# Design review: a minibinder for a bacterial globin domain

The target is a bacterial globin domain-containing protein, or possibly one domain of it.

Target sequence: MAGPEPKEIVLASLSRCAGKEGFISSFYLRFMAASPDIPPYFRKTDFEKQNKMLLRSLMLSVGAMNGDSVSLKELGERAKSHDREHLNVHPTLYPFWLDALAQTVRQYDDKWTPLIDEAWRKTFQHVIDYMSRRY

Its site is mostly helical and hydrophobic, with aromatic residues (Phe27, Tyr28, Trp97, Phe124), an aliphatic surface around Leu58, and polar groups such as Lys7, Glu21 and Ser57.

The starting binder has 68 residues and three helices: MSEAEEFLRLLRELDRLFKELVRALEEYRRRRGRGLSDEAILFIIFIFFMAPPGAVEVLRRFIEALKQ

Backbone model:
Amino acid sequence: MAGPEPKEIVLASLSRCAGKEGFISSFYLRFMAASPDIPPYFRKTDFEKQNKMLLRSLMLSVGAMNGDSVSLKELGERAKSHDREHLNVHPTLYPFWLDALAQTVRQYDDKWTPLIDEAWRKTFQHVIDYMSRRY
Amino acid sequence: MSEAEEFLRLLRELDRLFKELVRALEEYRRRRGRGLSDEAILFIIFIFFMAPPGAVEVLRRFIEALKQ
């Protein structure tokens, strides 16, 4: 019998990690320690404009993934007008991000196995590849 | 080090919001059945891990919207 898909493994693992204290903070501290190029992305003092764009991008991306044609059209228009989403992290830093995330999962998932590690890395490598092509 | 103390405070708030986000996503799917795909949930999680700590208020507002 085939096992669960990587994304299903990740969601179950995520639920276990979310039940623990400090999962997100441990991730950010680990990520910021991985390279001197990373902390500057988190020292900006004016996040208001970026925050509005982040929320809007989040809502549009969710709509697009669920097949909403209005969301897909708006994402396309923003790409053409250079009103694109600048996540705070340059794509060359995504490998550090993924490693920090995977290491934090190892710390927090009390059912951790190499299979779970592989599922997280494969799942979010797909997301990273998608985001890197659109940068 | 008031700048460092504010950063740690924001990280602790993000920890609380993350727990709330996961719970809200699970409840949203249960209420709406197939309202969010696995891919959509994973992307929301990706964005949450990419968001700077200064995005706490935006993330809070998003979570509140999920509960409606």

Its first helix lies along target Ile24 and Tyr28, its second reaches Trp97, and its third covers Leu58. Every structure here is predicted, and every binding outcome is computed from those structures rather than measured. Each variant is made from the working design, the best so far.

## Phe18Tyr/Leu36Lys/Leu42Glu/Phe43Val

Binder Phe18 touches target Leu14, Ala18, Phe23 and Ile24, while binder Leu42 meets target Lys7, Leu11, Thr123 and Phe124. The variant is predicted to be a weaker binder than the start. Tyr18 keeps only target Ile24, and Glu42 trades target Leu11 and Phe124 for a salt bridge with Lys7, probably poor compensation for the lost hydrophobic contact.

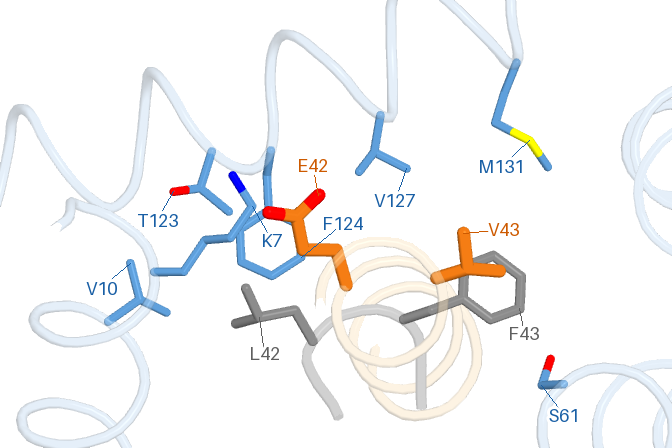
Leu42Glu/Phe43Val near target Lys7, Phe124 and Met131, with old side chains gray, new ones orange and target residues blue. In every panel, a dashed line is a polar contact in that particular model; the description keeps to bonds found in a majority of the models.

## Val22Ala/Phe46Tyr/Pro53Val/Gly54Tyr

In helix 2, binder Phe46 sits among target Trp97, Phe124, Val127 and Met131. The edits leave the predicted association about the same and are not kept. Tyr46 loses target Phe124 but hydrogen-bonds to Asn88, and binder Tyr54 reaches target Lys44 and Phe47. Gains and losses may cancel.

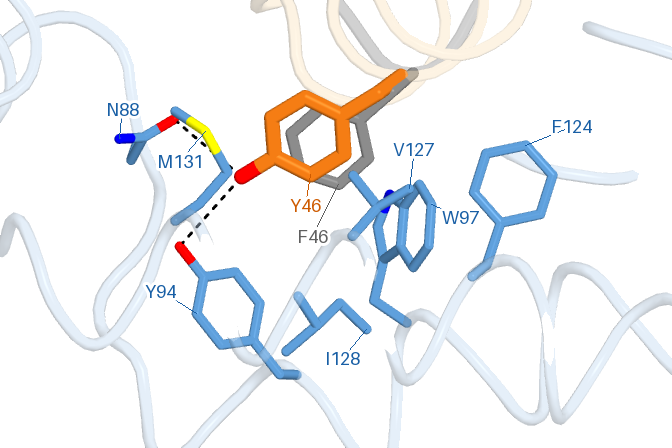
Phe46Tyr beside target Asn88, Trp97 and Phe124.

## Glu26Phe/Phe49Met

Binder Glu26, in helix 1, hydrogen-bonds to target Ser15. Binder Phe49, in helix 2, nestles among target Phe23, Ile24, Phe27, Trp97 and Leu101. Predicted binding strength grows greatly, and this becomes the working design.

Phe26 rests against target Leu11. Met49 keeps its predecessor's neighbors except target Phe23, and its backbone gains a hydrogen bond to target Trp97. Flexible methionine may fit this pocket better while the new ring covers hydrophobic surface, but neither edit is tested alone.

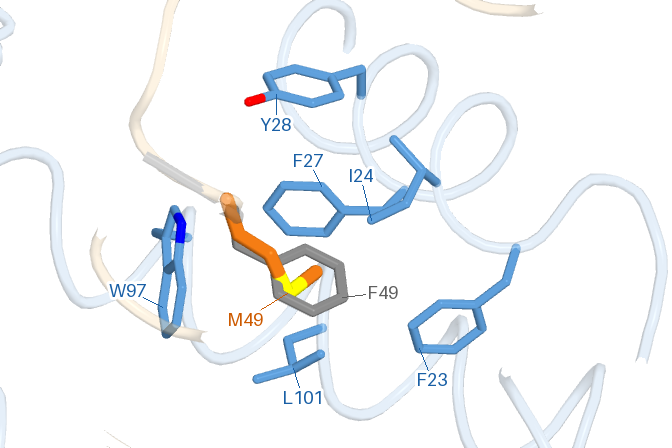
Phe49Met among target Phe23, Phe27, Trp97 and Leu101.

## Leu8Met/Phe18Tyr/Phe43Tyr/Leu66Tyr

Binder Phe43, in helix 2, contacts target Leu72, Leu75 and Met131, and binder Leu66 contacts target Met65. According to the prediction, the variant binds far worse than the working design. Tyr43 moves to target Ser61 and Met65, hydrogen-bonding to the serine. Its hydroxyl may draw the ring out of a useful hydrophobic seat.

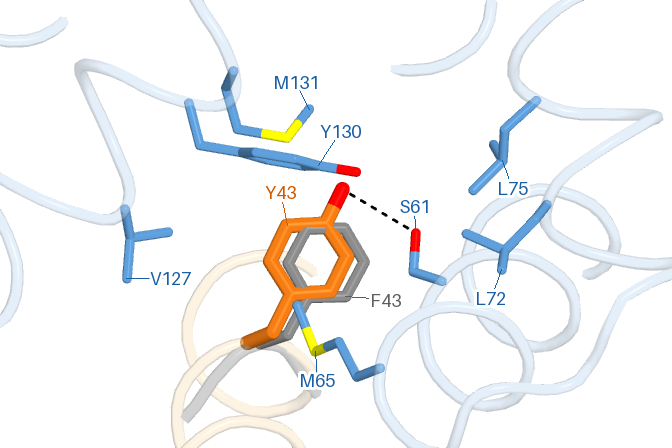
Phe43Tyr with target Ser61, Met65, Leu75 and Met131.

## Ile47Glu/Ala55Ser/Val56Gly/Glu57Arg

Binder Ile47, in helix 2, only grazes target Leu54 and Leu58, and Ala55, in the following loop, grazes target Asn51 and Leu54. Together the edits produce a predicted gain in binding and are carried forward.

Glu47 hydrogen-bonds to target Ser57 and lies against Leu58, while binder Ser55 hydrogen-bonds to target Asn51. Binder positions 56 and 57 have no steady contact before or after, so the new polar pairings are the likeliest explanation.

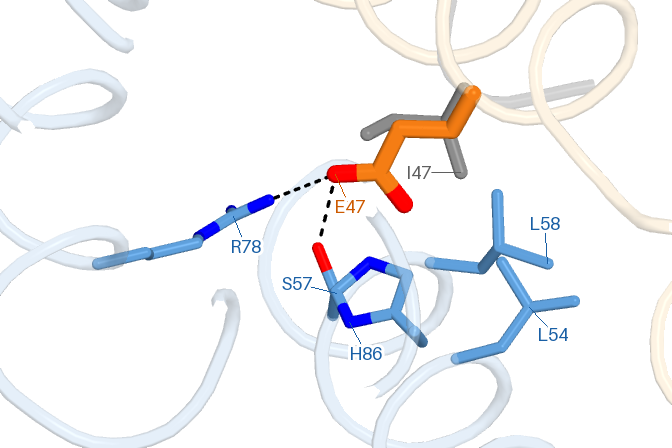
Ile47Glu near target Leu54, Ser57 and Leu58.

## Leu8Trp/Leu66Ser

Binder Leu8 has no steady target contact, and Leu66, late in helix 3, just brushes target Val62. The change impairs modelled binding. Neither new residue engages the target, and the contacts do not explain the loss.

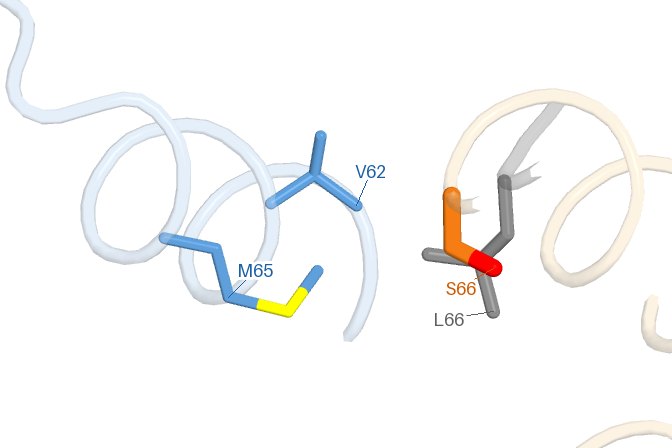
Leu66Ser near target Val62 and Met65.

## Asp15Lys/Phe18Trp/Val22Ala/Phe46Leu

Binder Asp15 hydrogen-bonds to the backbone of target Phe23, Ile24 and Ser25, and binder Phe46 spans target Trp97, Phe124, Val127 and Met131. This variant is predicted to be a much weaker binder. Lys15 exchanges those bonds for a salt bridge with target Glu21, and Leu46 retains only target Trp97. Aspartate suits the exposed backbone amides at the start of a helix, so losing that cap probably compounds the thinner packing.

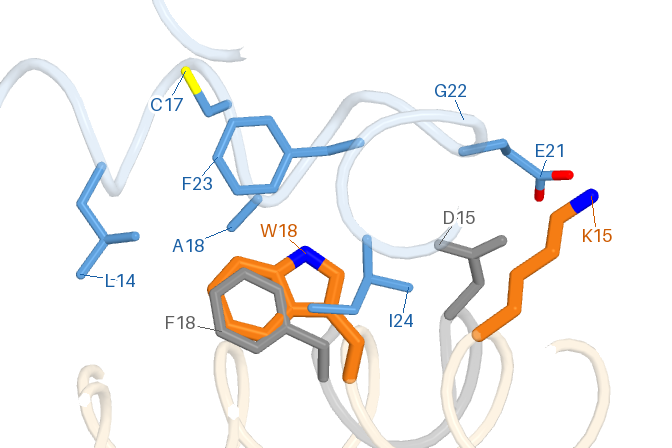
Phe18Trp/Asp15Lys with target Glu21, Phe23 and Ile24.

## Phe18Tyr/Leu36Ile/Ser37Thr/Glu47Pro

Binder Phe18 lies against target Phe23 and its neighbors, and binder Glu47 bonds to target Ser57. The edits weaken the predicted association. Tyr18 keeps the same partners, but Pro47 loses the hydrogen bond and may distort helix 2.

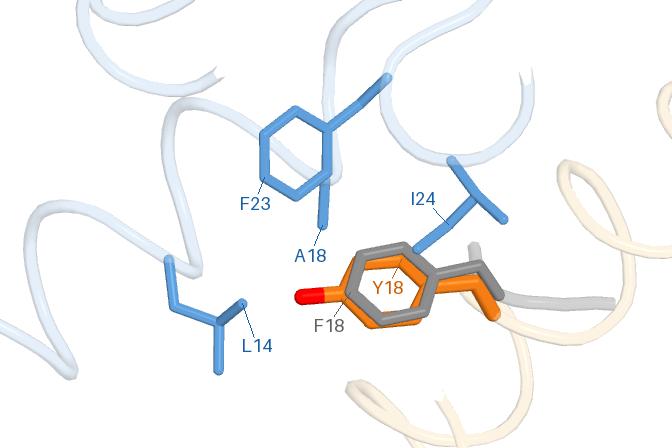
Phe18Tyr among target Leu14, Ala18, Phe23 and Ile24.

## Arg29Pro/Leu36Ile/Phe43Leu/Leu66Lys

Binder Arg29, in helix 1, skims target Leu11, while binder Phe43 touches target Leu75 and Met131. Computed binding strength shrinks sharply. The binder shifts position, with Leu43 now against target Tyr130 and Glu47 parted from target Ser57. A helical proline and the missing ring could both contribute.

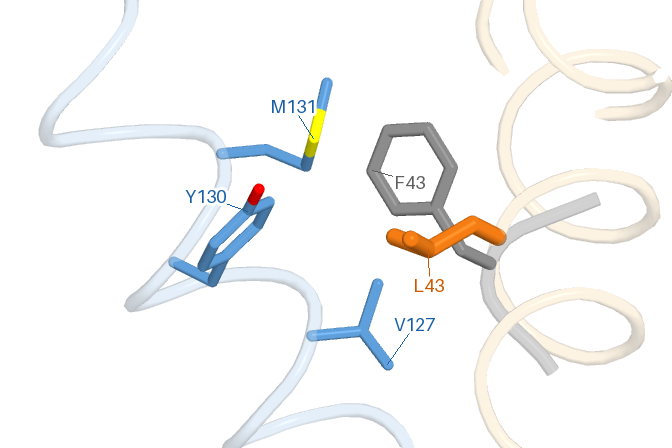
Phe43Leu near target Val127, Tyr130 and Met131, with the old binder laid onto the new pose.

## Phe18Tyr/Lys19Arg/Phe46Met/Leu66Met

Binder Lys19 forms a salt bridge with target Glu21, and binder Phe46 adjoins target Trp97 and Phe124. In the prediction, this variant binds far worse. Arg19 loses the salt bridge, while Tyr18 and Met46 keep their predecessors' partners. Methionine may fill the aromatic pocket less well, though the contacts hardly explain so large a drop.

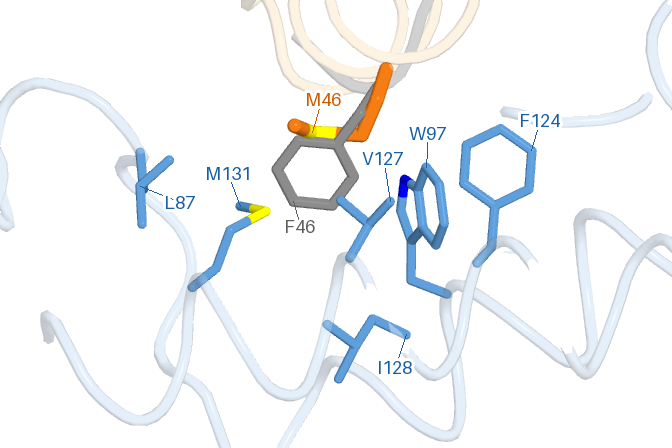
Phe46Met among target Trp97, Phe124, Val127 and Met131.

## Glu39Lys/Phe62Lys

Binder Glu39 pairs with target Lys7, and binder Phe62, in helix 3, covers target Leu58, Met59 and Val62. The edits produce a large predicted loss. Lys39 has no steady contact, and Lys62 keeps only target Leu58. Both charges seem misplaced, one near a lysine and the other over hydrophobic surface.

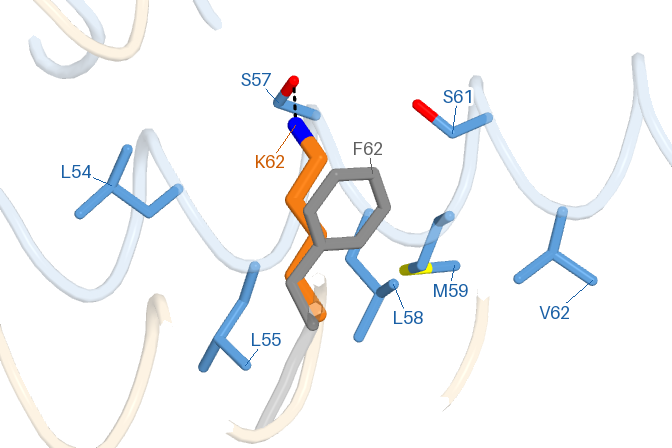
Phe62Lys over target Leu58, Met59 and Val62.

## Glu39Lys/Phe48Leu/Ala51Phe/Pro52Leu

Binder Glu39, Phe48, Ala51 and Pro52 contact target Lys7, Ile24, Tyr28 and Phe47, respectively. The change severely impairs modelled binding. Phe51 and Leu52 reach more of the target, including Gln50, but the Lys7 salt bridge goes and binder Leu48 loses target Ile24. The bulkier loop may also unsettle neighboring contacts.

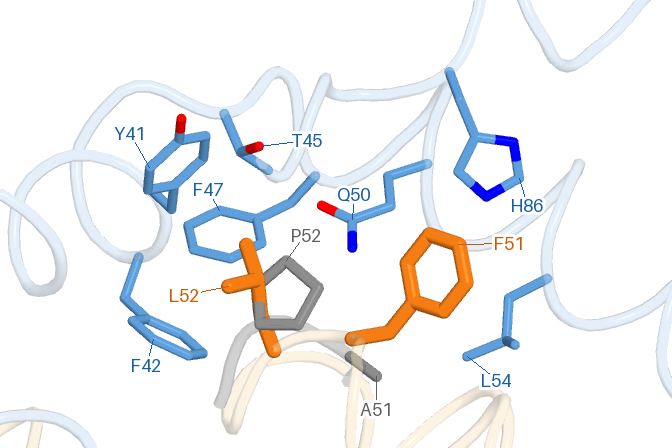
Pro52Leu/Ala51Phe near target Phe42, Phe47, Gln50 and His86.

## Arg32Thr/Pro53Ile

Binder Arg32 has no steady contact, while loop residue Pro53 touches target Tyr28 and Phe42. The variant is predicted to be about equally effective, and the working design stays. Ile53 keeps both partners, suggesting that another nonpolar side chain can serve here.

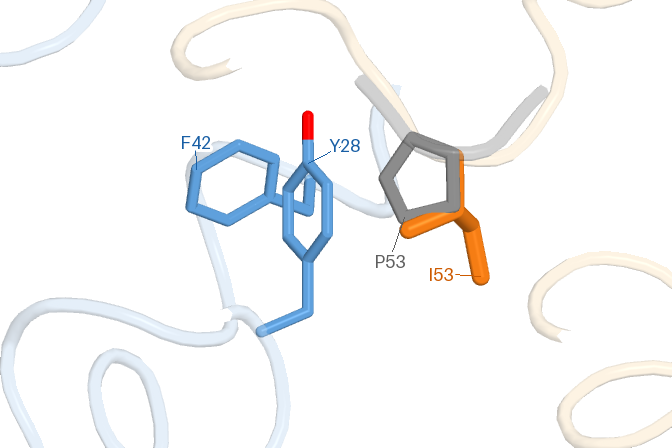
Pro53Ile beside target Tyr28 and Phe42.

## Phe18Met/Tyr28His/Glu39Gln/Phe43Val

Binder Phe18, Tyr28 and Phe43 lie against target Leu14, Met65 and Leu75, respectively, and binder Glu39 pairs with target Lys7. The edits weaken the computed association. All of these interactions fade, with Met18 keeping only target Phe23 and Ile24, so the cost is probably shared.

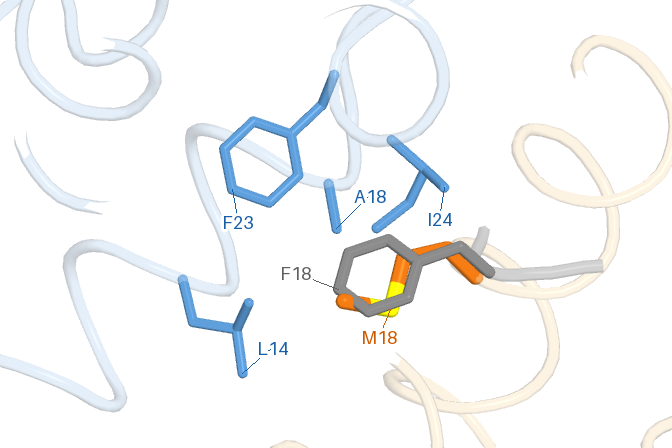
Phe18Met with target Leu14, Ala18, Phe23 and Ile24.

## Leu14Ile/Arg61His

Binder Leu14 meets target Ile24 and Tyr28, and binder Arg61 grazes target Leu55. Predicted binding strength shrinks. Ile14 keeps both partners, but binder Met49 loses its backbone bond to target Tyr28. That bond also disappears in the neutral Arg32Thr/Pro53Ile variant, so the cause is unclear.

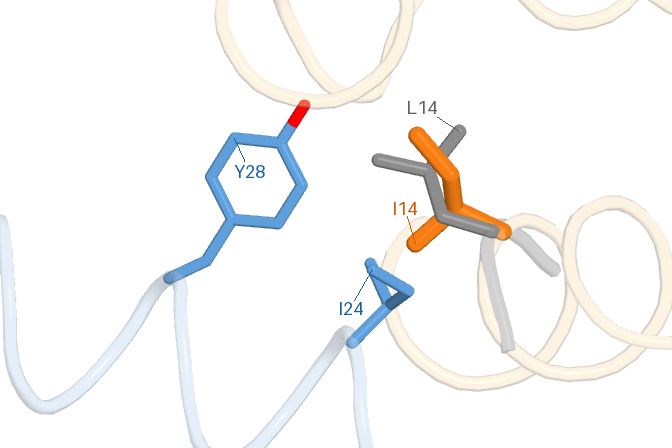
Leu14Ile against target Ile24 and Tyr28.

## Phe7Asn/Leu11Phe/Glu47Arg/Arg61Ala

Binder Phe7 touches target Met32, binder Leu11 touches target Ser25, Tyr28 and Leu29, and binder Glu47 bonds to target Ser57. The prediction has this variant binding worse than the working design. Asn7 loses its contact, and Phe11 swaps target Leu29 for Met32. Arg47 still bonds to target Ser57, so reversed charge or altered helix 1 packing may be responsible.

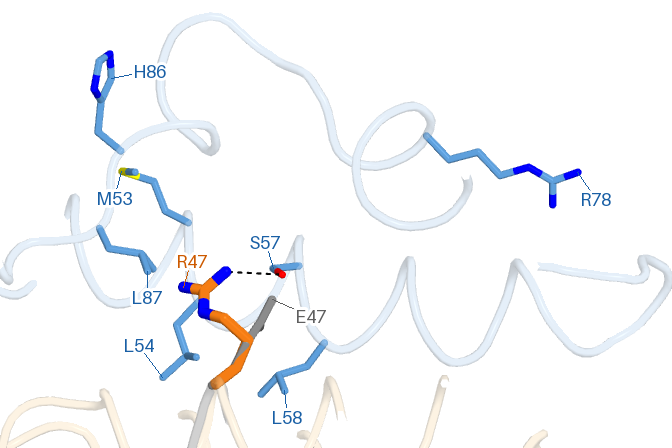
Glu47Arg near target Leu54, Ser57, Arg78 and Leu87.

## The resulting design

The best design carries Glu26Phe/Phe49Met and Ile47Glu/Ala55Ser/Val56Gly/Glu57Arg. It is predicted to bind far better than the start, with a confidently modelled interface.

Final sequence: MSEAEEFLRLLRELDRLFKELVRALFEYRRRRGRGLSDEAILFIIFEFMMAPPGSGRVLRRFIEALKQ

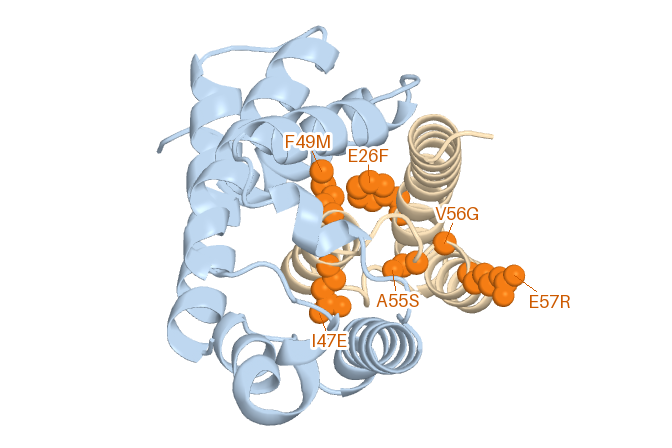
The final complex, with the target pale blue, the binder pale orange and side chains that differ from the start as orange spheres.

## What this target wants

The predictions favor a hydrophobic helix 2, with binder Phe43 against target Leu75 and Met131, and binder Phe46, Met49 and Met50 around target Trp97. Tyrosine appears tolerated at 46. On the flanking helices, they favor phenylalanine at binder positions 18, 26 and 62, covering target Phe23, Leu11 and Met59, respectively.

They also favor matched polar groups: binder Asp15 at the backbone of target Phe23 to Ser25, binder Lys19 and Glu39 opposite target Glu21 and Lys7, and binder Glu47 and Ser55 at target Ser57 and Asn51.

Because the edits come in groups, single-position preferences remain inferences. The predictions argue against replacing binder Phe18, Phe43 or Leu66, removing the ring at 46, placing lysine at 15, 39 or 62, adding proline within helices, and enlarging loop residues 51 and 52. New polar contacts look most useful where they cost no established hydrophobic packing.